Interviewer: The target is hypoxia-inducible factor-proline dioxygenase.

Its sequence is: MVACYPGNGTGYVRHVDNPNGDGRCVTCIYYLNKDWDAKVSGGILRIFPEGKAQFADIEPKFDRLLFFWSDRRNPHEVQPAYATRYAITVWYFDADERAKAKEKYLTGEKGVRVELNKPNLVNKDV

The starting binder is: QFDEDEEFDFSDMDPVSGVIYDVQTGEMILYFPEKGIDIKERKRRLRKMVRRFFRFIYRILNN

Designer: All structures and effects of sequence changes here are computed predictions, not measurements.

Interviewer: What does F32Q, in a binder loop, do?

Designer: It leaves predicted binding about the same, so the starting binder remains the parent sequence. Phe32 lies against the target's Pro49, Gln54 and Phe55, while glutamine keeps Pro49 and reaches Lys52. The aromatic ring appears dispensable at this partly polar patch.

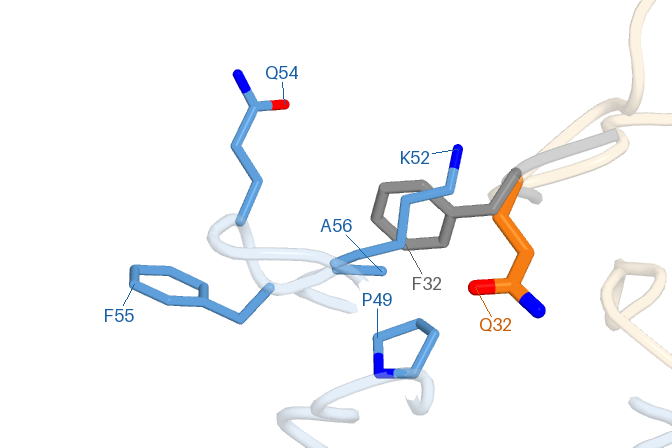
F32Q, with the old side chain gray, the new one orange, and target Pro49, Lys52, Gln54 and Phe55 blue. Only one of the repeated predictions is pictured each time, with dashes for its possible hydrogen bonds; some don't hold up in repeat predictions, and the text doesn't count them.

Interviewer: And Q24S, in another loop?

Designer: The calculation is indifferent, and Gln24 stays. Glutamine rests on the target's Phe62 and Asp63 and hydrogen-bonds to the latter. Serine retains the hydrogen bond but loses the packing, which suggests that this packing contributes little.

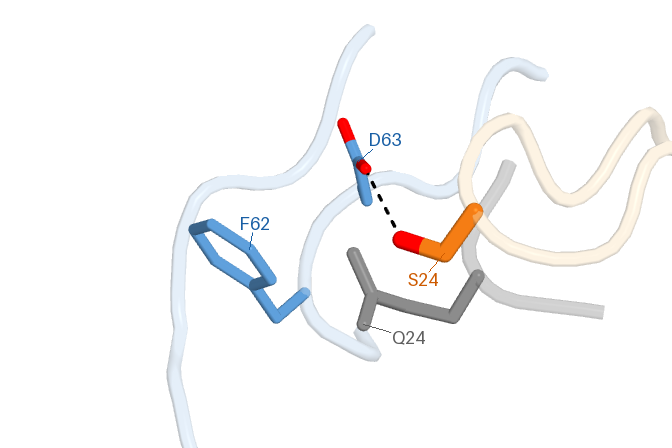
Q24S beside target Phe62 and Asp63.

Interviewer: What about F53I, in the binder's helix?

Designer: It is predicted to improve binding and joins the parent sequence. Phe53 contacts the target's Cys28, Tyr30, Leu65 and Val90, whereas isoleucine sits on Leu65 and Phe67. Along the helix, binder Val50, Ile57 and Leu61 gain contacts with target Phe67, Tyr30 and Ile88, respectively. A less bulky side chain may let the whole helix settle against this hydrophobic face of the target's sheet.

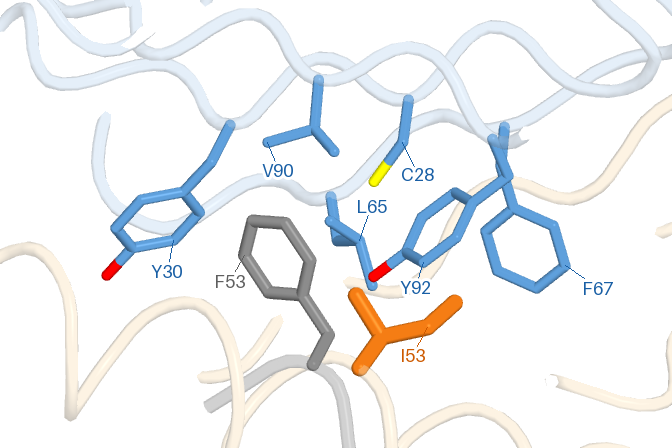
F53I among target Cys28, Tyr30, Leu65, Phe67 and Val90.

Interviewer: How does D3Y, in the binder's first strand, fare?

Designer: The modelled interaction gets stronger, and the replacement is kept. Asp3 has no stable contact with the target, and tyrosine only grazes its Met1. Elsewhere, backbone hydrogen bonding to target Trp69 shifts from binder Val16 to Asp14 and Pro15. The tyrosine's own contact does not explain the gain.

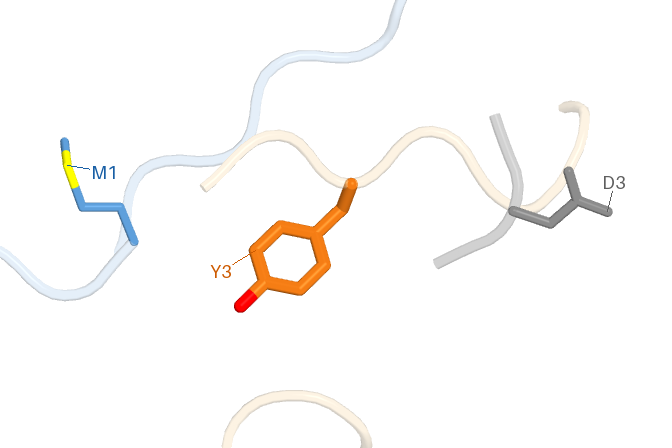
D3Y near target Met1, with the old binder laid onto the new pose.

Interviewer: What happens with D14F+V16G+I20Q?

Designer: This design is a far poorer predicted binder and is dropped. In the parent sequence, loop residues Asp14 and Val16 make backbone hydrogen bonds to target Trp69 and Asn74, and Ile20, in the second strand, lies against target Ile58 and Arg64. The variant cannot be placed reliably, so its contacts are unknown. Glycine may loosen the loop and glutamine may suit the nonpolar contact poorly, but no single replacement can be blamed.

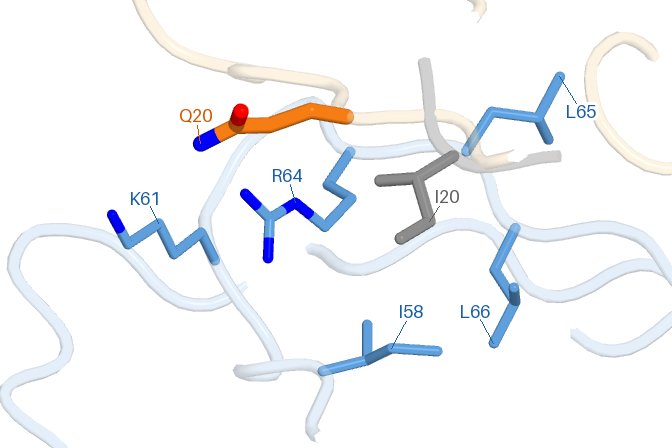
I20Q near target Ile58 and Arg64, with the variant laid onto the earlier design's pose.

Interviewer: And F2L+V19I+I53M?

Designer: Predicted binding is essentially unchanged, so none is retained. Neither residue at binder position 2 engages the target steadily. In the second strand, Ile19 preserves valine's backbone hydrogen bond and packing with target Phe67. Met53 also touches Phe67, while exchanging target Leu65 for Tyr92. These hydrophobic swaps seem tolerated together, though their effects could offset one another.

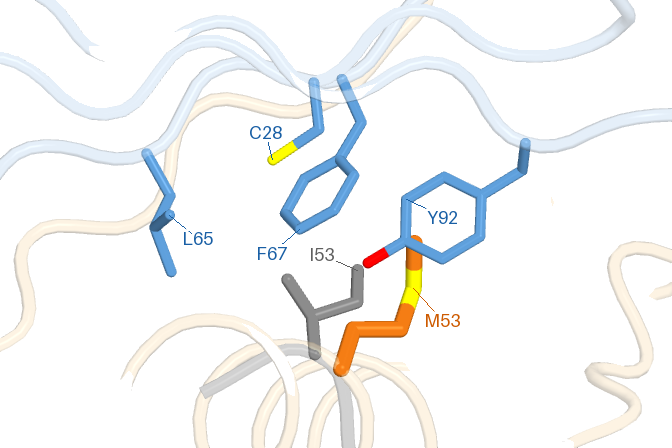
I53M with target Cys28, Leu65, Phe67 and Tyr92.

Interviewer: What does I60W do near the end of the helix?

Designer: It is computed to be neutral, and Ile60 stays. Isoleucine just brushes the target's Val90. Tryptophan reaches its Met1 and Leu121, but binder Ile57 loses contact with target Tyr30. The larger ring may simply trade one patch of packing for another.

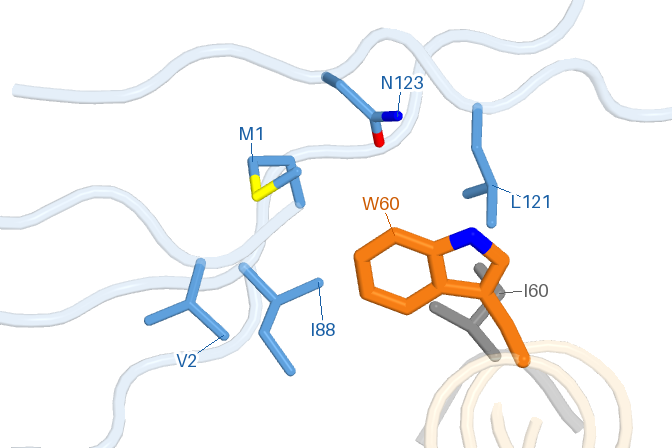
I60W near target Met1, Ile88 and Leu121, with the old binder laid onto the new pose.

Interviewer: How about Y31L, in the third strand?

Designer: The calculation favors it, and it enters the parent sequence. Tyr31 contacts target Ile47, Pro49, Ala56 and Ile58 and hydrogen-bonds to Asn74. Leucine only skims Ile47, Ala56, Ile58 and Leu66. However, binder Ser17 now pairs its backbone with target Trp69, as Asp14 and Pro15 release it, and binder Tyr3 pairs with target Trp91. The smaller side chain may leave room for better strand alignment.

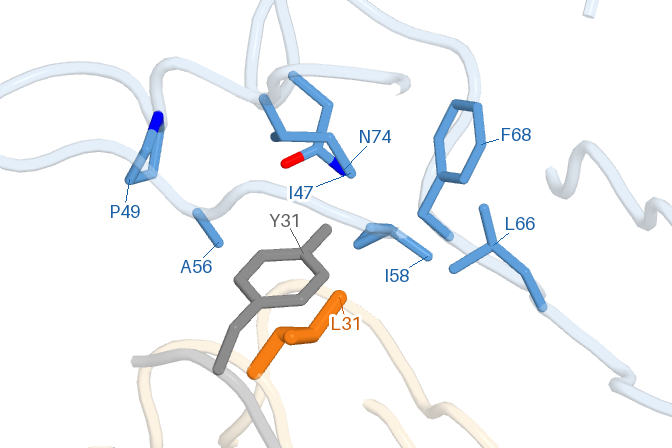
Y31L among target Ile47, Pro49, Ala56, Ile58, Leu66 and Asn74.

Interviewer: What comes of the loop replacement F8I?

Designer: There is no appreciable change in predicted binding, and the parent sequence stands. Phe8 has no persistent contact at this stage, whereas isoleucine meets target Tyr92. Meanwhile, binder Tyr3 loses its packing on target Val90 and its backbone bond to Trp91, possibly cancelling any benefit.

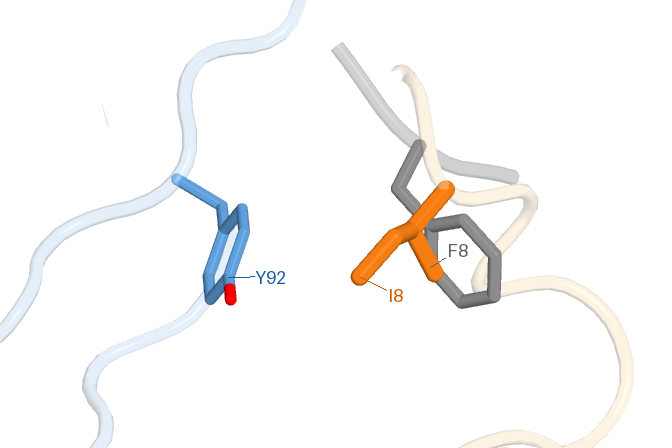
F8I beside target Tyr92.

Interviewer: And E4S+F8I+F54L?

Designer: This design is a better predicted binder, and all three replacements carry forward. Glu4 lies against target Phe93, whereas Ser4 pairs its backbone with Trp91 and touches Tyr92. Binder Phe2 gains backbone bonds to target Thr89 and Trp91, while Tyr3 gives up its own. Ile8 again meets target Tyr92, and Leu54 keeps phenylalanine's contacts with target Tyr30 and Leu65. Fuller pairing of the first strand is a plausible cause. F8I was neutral alone, but the contributions within this combination cannot be separated.

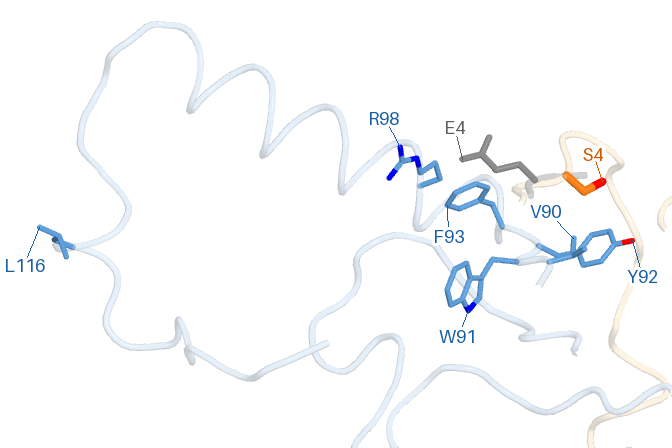
E4S alongside target Val90, Trp91, Tyr92 and Phe93.

Interviewer: What does V23K do, in the loop after the second strand?

Designer: The modelled interaction holds level, so Val23 stays. Both residues pack against target Asp63 and bond to its backbone. Lysine adds a salt bridge to it, but the cost of desolvating and ordering a flexible charged side chain may consume that gain.

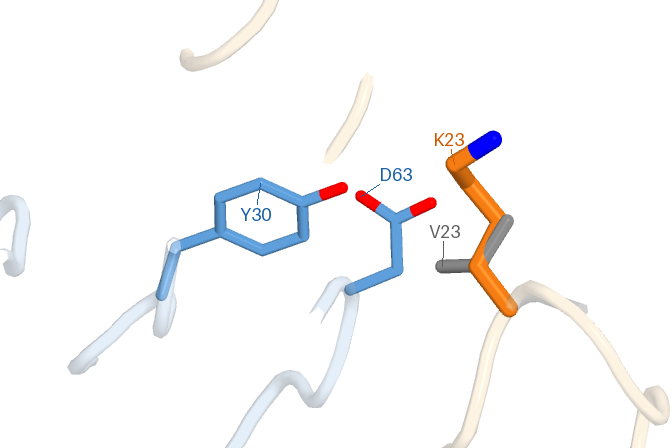
V23K with target Tyr30 and Asp63.

Interviewer: And next door, D22L?

Designer: It is predicted to impair binding and is discarded. Asp22, in the second strand, forms a salt bridge with target Arg64. Leucine cannot, and makes only glancing contact with Asp63. Binder Ile20 also loses its packing on Arg64, and Leu54 its contact with target Tyr30. The aspartate may both complement the arginine's charge and hold it in place for neighboring contacts.

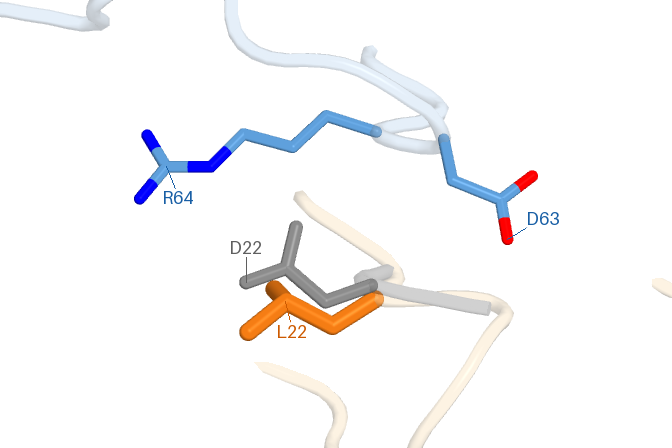
D22L beside target Asp63 and Arg64.

Interviewer: How does F10P+V19L+F56Q compare?

Designer: It is computed to be unfavorable, leaving the parent sequence as it is. The binder's loop residue Phe10 covers target Cys25, Val26, Trp69 and Tyr92, while proline retains only Val26 and Trp69. Leu19 keeps valine's contacts with target Phe67. In the helix, Phe56 rests on target Val90, whereas glutamine touches and hydrogen-bonds to Tyr92. Reduced hydrophobic coverage could matter, but any of the replacements could be responsible.

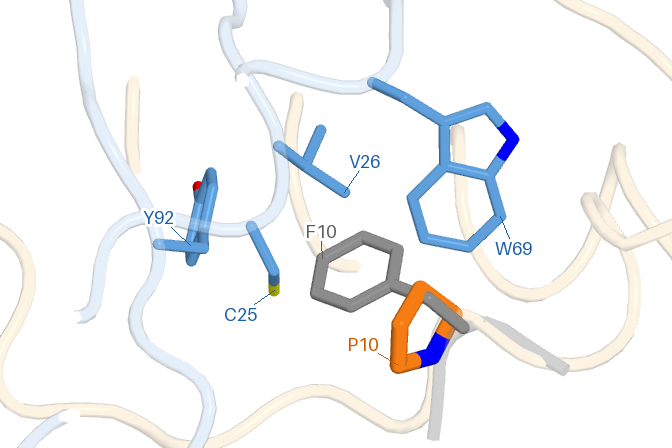
F10P against target Cys25, Val26, Trp69 and Tyr92.

Interviewer: What about Q24M?

Designer: The prediction hardly moves, and the replacement is not kept. Methionine lies against target Phe62 and Asp63, just as glutamine does. Together with the serine result, this suggests that the position is permissive about both size and polarity.

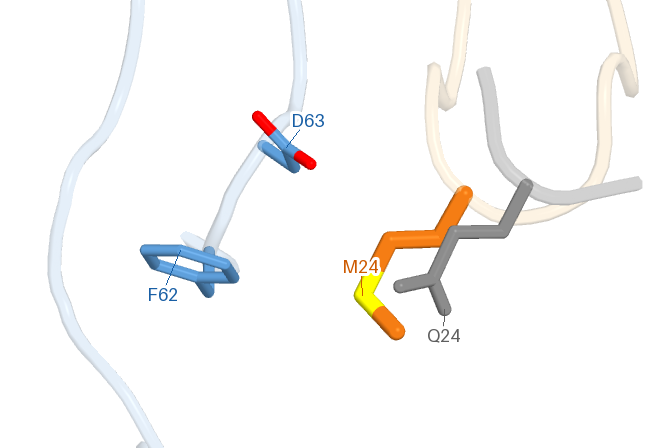
Q24M next to target Phe62 and Asp63.

Interviewer: And E7N+V50I+R51K?

Designer: This design is neither favored nor disfavored by the calculation, so the parent sequence stands. The binder's loop residue Glu7 grazes target Ala95, and asparagine has no lasting contact. In the helix, Ile50 meets target Phe67 as valine does, and neither arginine nor lysine at position 51 engages the target steadily. The interface chemistry is largely preserved.

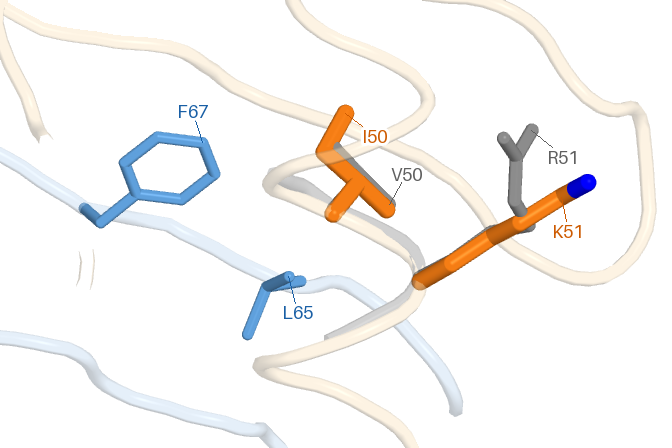
V50I+R51K with target Leu65 and Phe67.

Interviewer: What does I20V do?

Designer: It gives a comparable predicted binder, and Ile20 stays. Valine maintains the packing against target Ile58 and Arg64. Both side chains are hydrophobic and branch at the beta carbon, which suits a strand, so isoleucine's extra carbon seems unnecessary.

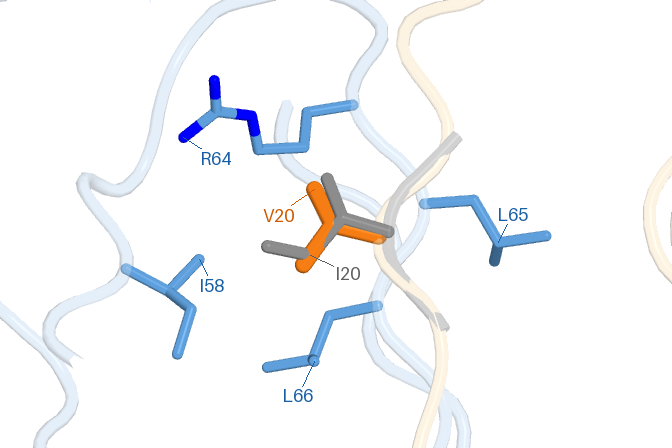
I20V near target Ile58, Arg64, Leu65 and Leu66.

Interviewer: How about V19K+I20W+V23Y?

Designer: The modelled interaction gets much weaker, and the design is set aside. Val19 and Val23 bond to the backbones of target Phe67 and Asp63, but lysine and tyrosine lose those bonds and barely reach their partners. Trp20 exchanges packing on target Ile58 and Arg64 for faint contact with Leu65 and Leu66. Binder Ser17 also loses its bonds to target Trp69 and Asn74. The added bulk and charge probably disrupt strand pairing, though each replacement's share is unknown.

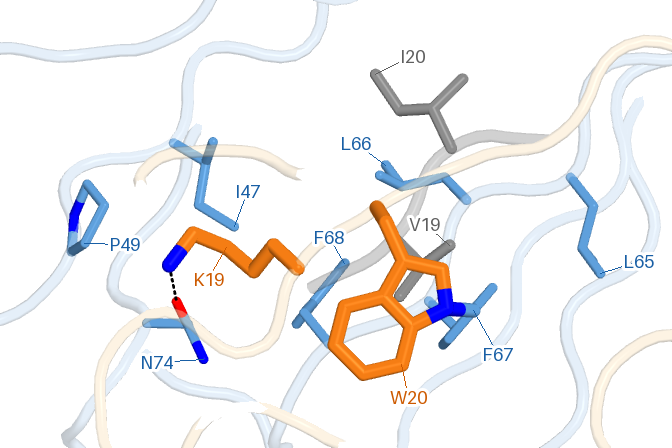
V19K+I20W near target Leu65, Leu66, Phe67 and Phe68.

Interviewer: And V19L by itself?

Designer: The calculation disfavors it, so Val19 stays. Leucine retains the backbone bond and packing with target Phe67, so the local contacts do not explain the result. Elsewhere, binder Tyr21 gains contact with target Leu65, but Phe10, Ile53 and Leu54 lose target Cys25, Leu65 and Tyr30, respectively. Since isoleucine was tolerated in a combination, this strand position may prefer beta branching, which leucine lacks. V19L could also account for some or all of the decline with F10P+V19L+F56Q.

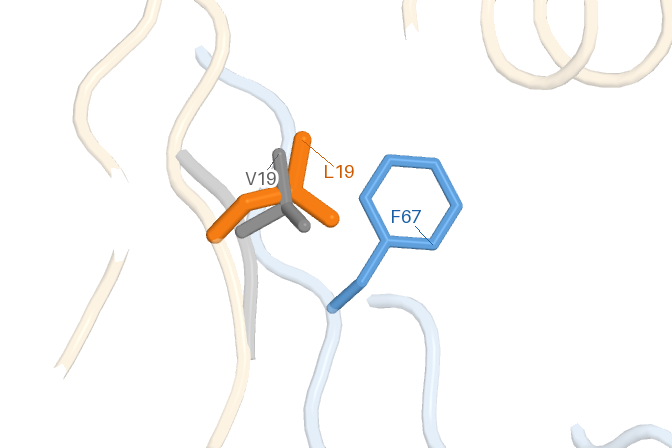
V19L beside target Phe67.

Interviewer: Which design comes out best overall?

Designer: The one carrying D3Y+E4S+F8I+Y31L+F53I+F54L. It is a far better predicted binder than the start, and its interface is modelled with confidence.

Its sequence is: QFYSDEEIDFSDMDPVSGVIYDVQTGEMILLFPEKGIDIKERKRRLRKMVRRILRFIYRILNN

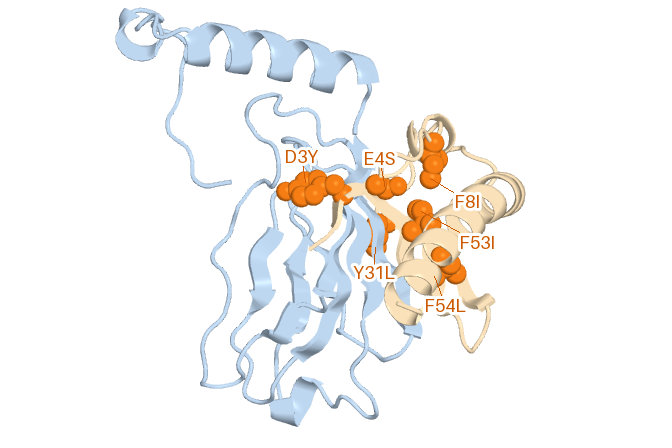
The whole final complex, with the target pale blue, the binder pale orange, and side chains that differ from the start as orange spheres.

Interviewer: What does this target want from a binder?

Designer: The predictions favor backbone pairing along two stretches of the target. Binder Phe2 and Ser4 pair with target Thr89 and Trp91, while binder Ser17, Val19, Tyr21 and Val23 pair with target Trp69, Phe67, Leu65 and Asp63. Along the latter stretch, they favor compact, beta-branched hydrophobic residues at binder positions 19 and 20, and aspartate at 22 facing target Arg64.

Around those strands, the preferred designs use hydrophobic side chains that fit without apparent crowding. Leucine is favored over tyrosine at binder position 31, and isoleucine over phenylalanine at 53, where the helix covers target Tyr30, Leu65 and Phe67. Binder Phe10 and Met13 cover target Val26 and Trp69, although their individual contributions are not isolated. Binder positions 24, 32 and 60 appear more permissive.

The predictions argue against leucine at 19, removing the charge at 22, or loading the second strand with bulky and charged residues together. They favor side chains that let the strands pair and the helix lie close, even when those side chains touch less of the target themselves.